# Shaping a minibinder against an aphid OB domain

The target was a replication protein A OB domain-containing protein from the aphid tribe Macrosiphini. The sequence used may represent a single domain of it.

Target sequence: MEFEFIKLKNLADVNKDQTIDIIGIIKHIGKVQTSTTAKGAILKRKEIVIIDDTKSKISLILWDTPQIDNFEGTVNDSIILKNVQVFDYYGVKNLGHPSITLINSNIEEAKRLTQ

The binder began as a helical design of 82 residues: MTIEELKSLAAILAQYAHTKNEKGQEADDDEIRAIAEQTMTEEQADALLDLVLGLVKGEIPDKAAFDEKIANLLEFIKKENQ

Predicted complex (target, then binder):
Amino acid sequence: MEFEFIKLKNLADVNKDQTIDIIGIIKHIGKVQTSTTAKGAILKRKEIVIIDDTKSKISLILWDTPQIDNFEGTVNDSIILKNVQVFDYYGVKNLGHPSITLINSNIEEAKRLTQ
Amino acid sequence: MTIEELKSLAAILAQYAHTKNEKGQEADDDEIRAIAEQTMTEEQADALLDLVLGLVKGEIPDKAAFDEKIANLLEFIKKENQ
């Protein structure tokens, strides 16, 4: 599996429709937030706060995916997001929809961040 | 609620709505309201919904307009919570 990591401080350089690879450390894992509509539909989300070696932070927002209930990471674990989307609304940035999420990968970059 | 928290909430709702649109689905206004109502009244949630739809449709022209709408909504939230 090949990666081209973008540093969190450089996310302003990412084009609107571009997906990127990121690597960082988990700083916060939000509780599952559940909302129920008037018709009884159930929505779930989870926020994962990630910091990288540029000391920038960003939130990954997970929506209605099995990973919300089965998230394998803990605070201070390394995390890799492959092909993740960047959302930017007037400087308020979030990540969403990674193709692959890796927790505590054995690649050199992940091991370096956890030292 | 802080201004940063309200901006963050608006952004995550816009992300949700954008994601639904990319899948050929329309975001259900009731879904956005249900999320907003966890932290505000139904009337305040309707105001946030309008802001979110404006973000998604590209109807908010710049950061100054966005900041003003957020500040006005936050004032509305604080006023009704007194």

The site lay across the target's β-strands and adjoining loops. It offered aromatic side chains (W63, F87, Y89, Y90 and H97), aliphatic ones (L43, I61 and V92) and polar groups at Q85 and from T34 to T37. Binder helix 1 crossed the strands, helix 2 met the region around T37, and helices 3 and 4 flanked Y90.

All structures and changes in binding described here were computed, and none was measured. Each mutant was built from, and compared with, the best design so far, called the template.

## The tyrosine pair and its surroundings

In mutant T19S+L55E, serine replaced a threonine hydrogen-bonded to target H97, and glutamate replaced a leucine lying against target Y89 and Y90. Predicted affinity fell sharply. S19 lost H97 and only grazed target F87, while E55 stayed against both tyrosines and hydrogen-bonded to Y90. Burying a charge beside these rings may have cost more than the bond returned, although the lost histidine contact could also have mattered.

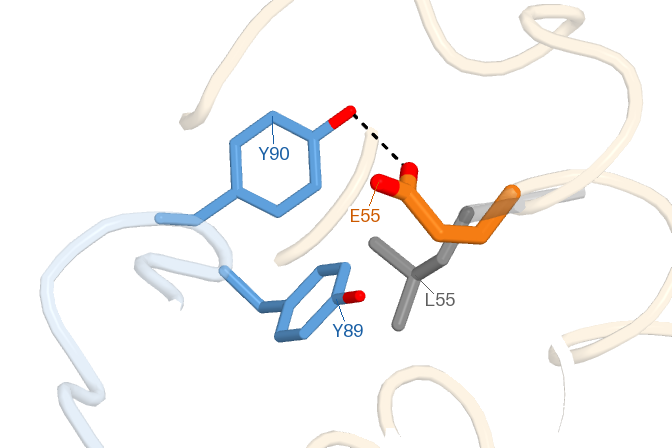
L55E beside target Y89 and Y90, with the old side chain in gray, the new one in orange and target residues in blue. Only one of the repeated predictions is pictured each time, with dashes for its possible hydrogen bonds; the text counts only contacts that most of the models share.

L55A+F66I altered the same leucine and a phenylalanine resting on target Y90. Predicted affinity decreased. Both new residues kept their partners, but the backbone hydrogen bonds from binder A14 to Y89 and from binder I60 to Y90 disappeared. Smaller side chains probably held the tyrosines less precisely.

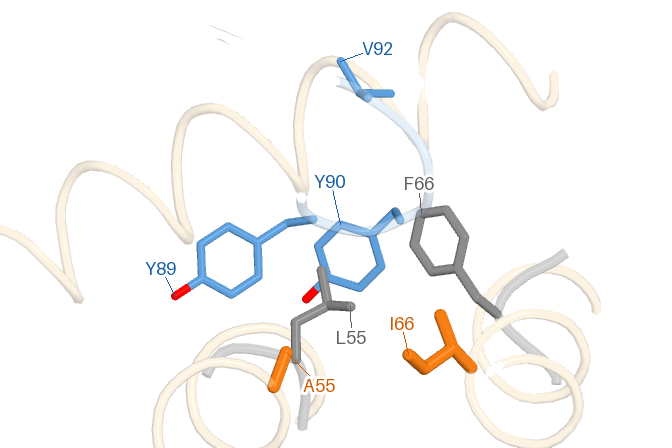
L55A and F66I with target Y89, Y90 and V92.

A14I+A34V enlarged two alanines: A14 touched target Y89 and bonded to it through the backbone, and A34 touched target T37. The result was a fall in predicted affinity. I14 still met Y89 but lost the hydrogen bond, and V34 shifted to target S35. Crowding of the tyrosine by isoleucine was a plausible cause.

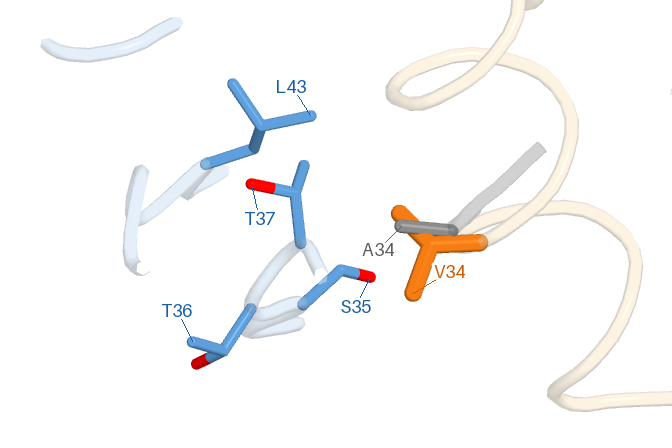
A34V near target S35, T36, T37 and L43.

I60Q+K63G replaced two residues that leaned on target Y90, with I60 also bonding to it through the backbone. Predicted affinity decreased. Q60 preserved both interactions, whereas G63 scarcely reached the ring. Glycine may have removed useful surface or loosened helix 4, but its effect was not isolated.

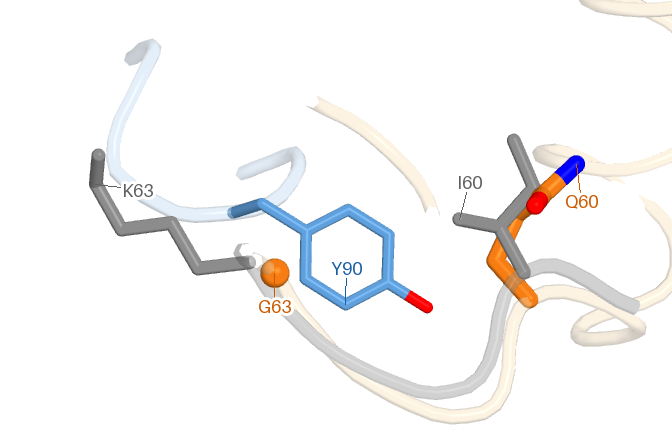
I60Q and K63G around target Y90.

## Helix 1 and the binder's loops

S8T+E22I changed residues in marginal contact with target V92 and Q85, respectively. Predicted affinity was essentially unchanged. The new side chains remained just as peripheral, which probably explained their small effect.

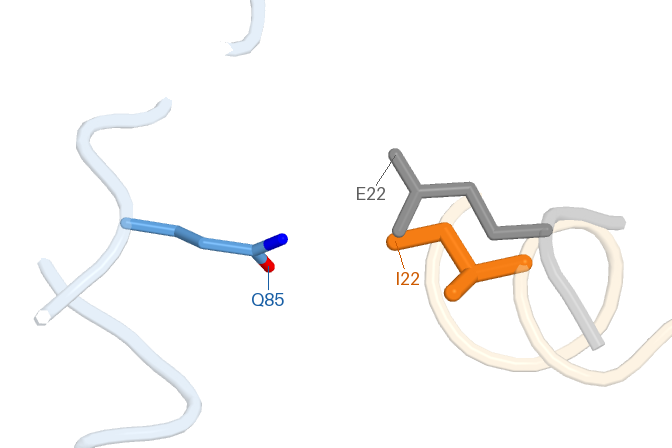
E22I beside target Q85.

I12T+D28S replaced an isoleucine lying on target R45 and I61, along with a loop aspartate that had no stable partner. Predicted affinity held steady. T12 contacted target W63 instead, and S28 remained free. The new contact may have compensated for those given up.

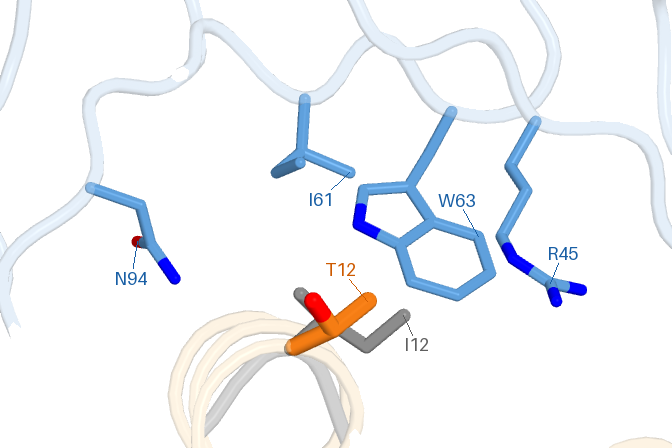
I12T among target R45, I61, W63 and N94.

I12V+D62P shortened that same isoleucine and put proline in place of an aspartate that skimmed target Y90. A large decrease in predicted affinity followed. V12 touched target I61 and W63, binder P61 gained a backbone hydrogen bond to Y90, and binder K7 left target V92. These contacts did not explain so large a loss. Since position 12 had accepted threonine, strain from consecutive prolines in the loop was a reasonable suspicion.

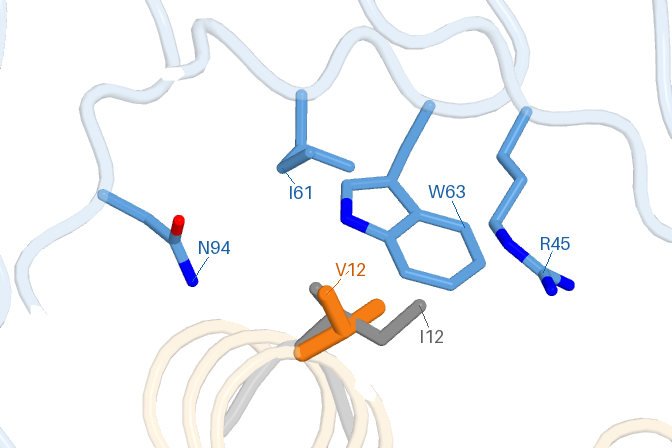
I12V with target R45, I61, W63 and N94.

E22Q+D62S neutralized two acidic residues at the fringes of target Q85 and Y90, respectively. Predicted affinity rose, and this mutant became the template. Q22 hydrogen-bonded to Q85, and S62 made a backbone hydrogen bond to Y90. An amide can both donate and accept hydrogen bonds, and neutral groups shed water more readily than carboxylates, so either replacement could have contributed.

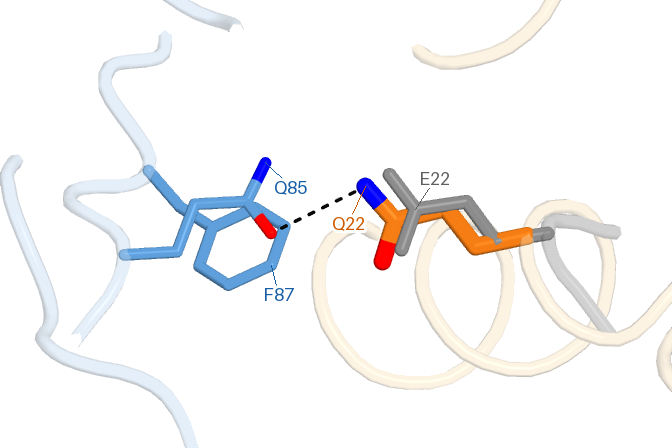
E22Q near target Q85 and F87.

## Helix 2 and the region around target W63

I35L+S62L replaced an isoleucine set against target L43 and W63, and the serine whose backbone bonded to target Y90. Predicted affinity fell. The leucines retained all these interactions, so the contacts gave no clear explanation. An altered fit at position 35 or an exposed hydrophobic group in the loop might have been responsible.

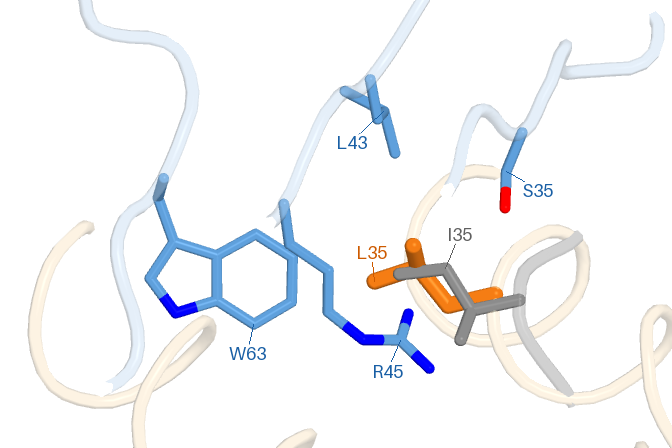
I35L among target S35, L43, R45 and W63.

Y16R+E31R introduced arginines where tyrosine had met target W63 and glutamate had met target T37 and L43. Predicted affinity decreased. Those contacts persisted, and R16 even formed a salt bridge with target D64, although binder Q15 lost its packing against target I61. The salt bridge may not have repaid the loss of an aromatic ring, or the added positive charge may have been unfavorable near target K39 and R45.

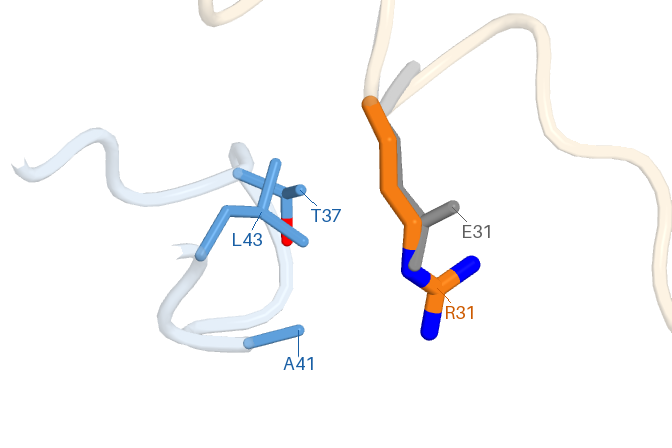
E31R beside target T37, A41 and L43.

Q22T+A34V changed the glutamine bonded to target Q85 and the alanine touching target T37. There was little change in predicted affinity. T22 had no lasting contact, and V34 only brushed target residues 35 to 37. The bond to Q85 therefore seemed dispensable, and the template was retained.

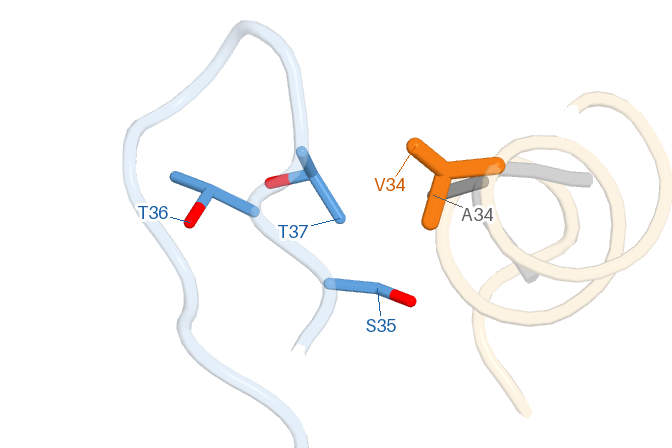
A34V alongside target S35, T36 and T37.

K7A+A34V combined the same replacement beside T37 with truncation of a lysine lying on target V92. Predicted affinity stayed about level. Both new residues made only glancing contacts, while binder Y16 reached target L43 and binder D28 formed a salt bridge with target K39. Either the weakened contacts were minor or these gains offset them.

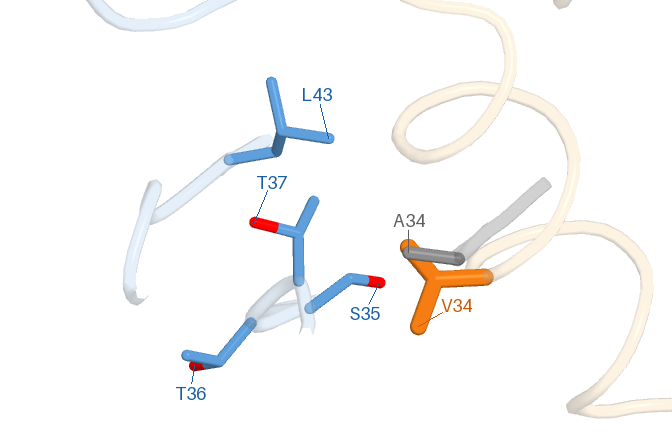
A34V with target S35, T36, T37 and L43.

## The surface around target F87 and the rim

In A11L+Q15A, leucine replaced an alanine touching target V92. Alanine replaced a glutamine that, in this template, lay against target I61 and F87 and hydrogen-bonded to the I61 backbone. Predicted affinity fell steeply. L11 contacted target Y89 and V92, and A15 contacted target F87 and N94. The bond to I61 vanished, as did the bond from binder A14 to Y89, and binder K7 and I12 left V92 and I61, respectively. Such widespread losses suggested that leucine had displaced helix 1.

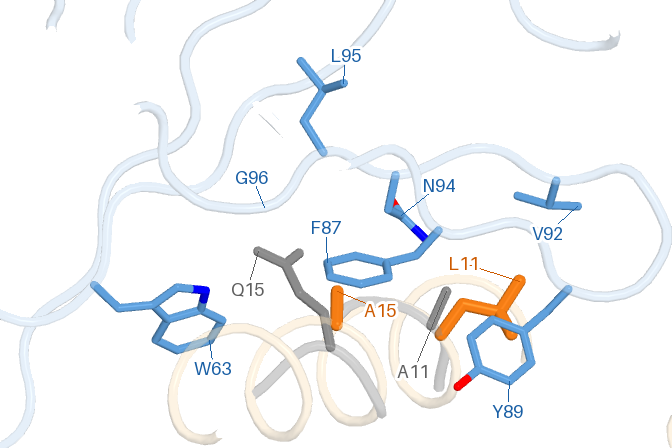
A11L and Q15A among target W63, F87, Y89, V92 and N94.

T19M+I35V lengthened a threonine that by now only grazed target F87, and shortened the isoleucine against target L43 and W63. Predicted affinity increased, and both replacements entered the template. M19 lay against F87 and target H97. V35 made only light contact, but binder Y16 reached L43 and binder Q15 gained a backbone hydrogen bond to target Y89. Flexible, nonpolar methionine probably suited the two rings, although the smaller valine may also have let its neighbors settle.

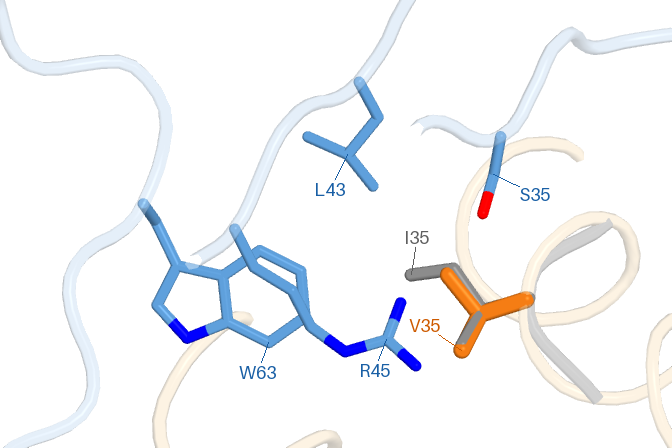
I35V near target S35, L43, R45 and W63.

Q38D+K63Y replaced a glutamine hydrogen-bonded to target S35 and the target T34 backbone, and the lysine resting on target Y90. Predicted affinity hardly moved. D38 kept only the bond to S35, Y63 maintained contact with Y90, and binder D30 and E31 left target T37. This polar rim appeared forgiving, unless the new tyrosine masked a loss.

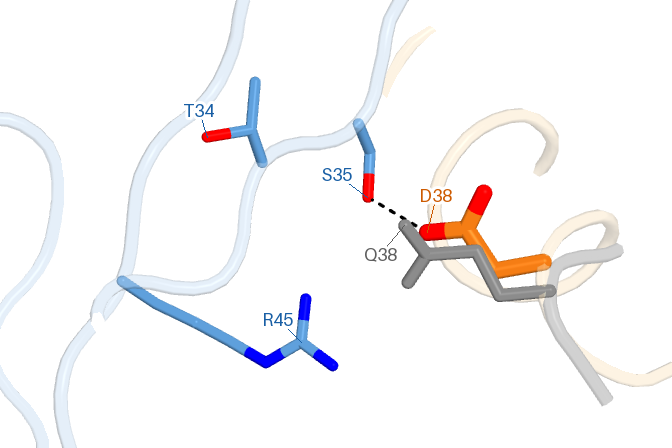
Q38D beside target T34, S35 and R45.

D28E+D50E extended two aspartates, neither in steady contact with the target. Predicted affinity remained much the same. E28 just reached target K39, and E50 still had no partner. Conserving charge outside the main interface presumably disturbed little.

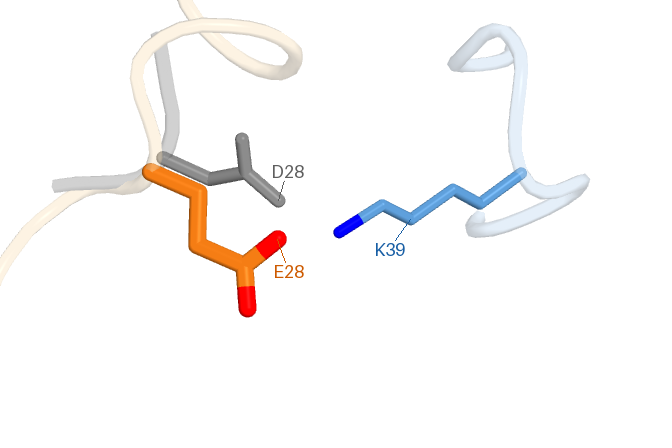
D28E near target K39.

Q15A+L55F changed the glutamine that engaged target I61, F87 and Y89, and the leucine against target Y89 and Y90. Predicted affinity was comparable to that of the template, which was kept. A15 lost I61 but retained F87 and the backbone bond to Y89, while F55 contacted both tyrosines. Binder A11 gained a backbone hydrogen bond to target N94. This tolerance pointed to A11L as the likelier cause of the steep fall with A11L+Q15A, although the templates differed and F55 could have compensated.

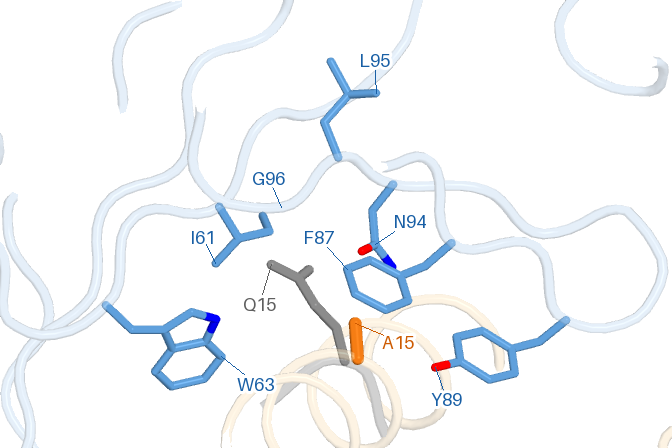
Q15A among target I61, W63, F87, Y89 and N94.

## The assembled interface

The best design overall was T19M+E22Q+I35V+D62S. Its predicted affinity exceeded that of the starting design, and its interface was modelled with confidence.

Final sequence: MTIEELKSLAAILAQYAHMKNQKGQEADDDEIRAVAEQTMTEEQADALLDLVLGLVKGEIPSKAAFDEKIANLLEFIKKENQ

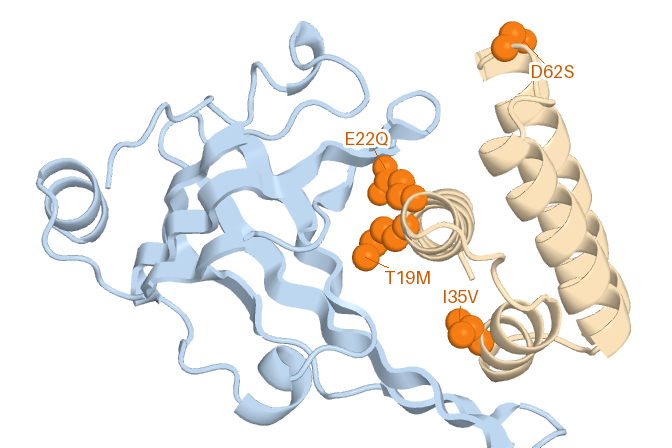
The final complex, with the target in pale blue, the binder in pale orange and side chains that differ from the start as orange spheres.

Because replacements came in pairs, preferences at single positions remained inferences. The predictions favored enclosing target Y89 and Y90 with large hydrophobic side chains at binder positions 55 and 66, a substantial side chain at 63, and backbone hydrogen bonds from 14, 15, 60 and 62. Along helix 1 they favored alanine at 11 and 14, an aromatic ring at 16 against target W63, and methionine at 19 against target F87 and H97, accompanied by valine at 35 in helix 2. Serine at 62 was favored together with a neutral residue at 22.

Binder positions 7, 8, 28, 34, 38 and 50 appeared tolerant. The predictions argued against bulk at 11 or 14, a negative charge or a small residue at 55, proline and possibly leucine at 62, glycine at 63, and paired arginines at 16 and 31.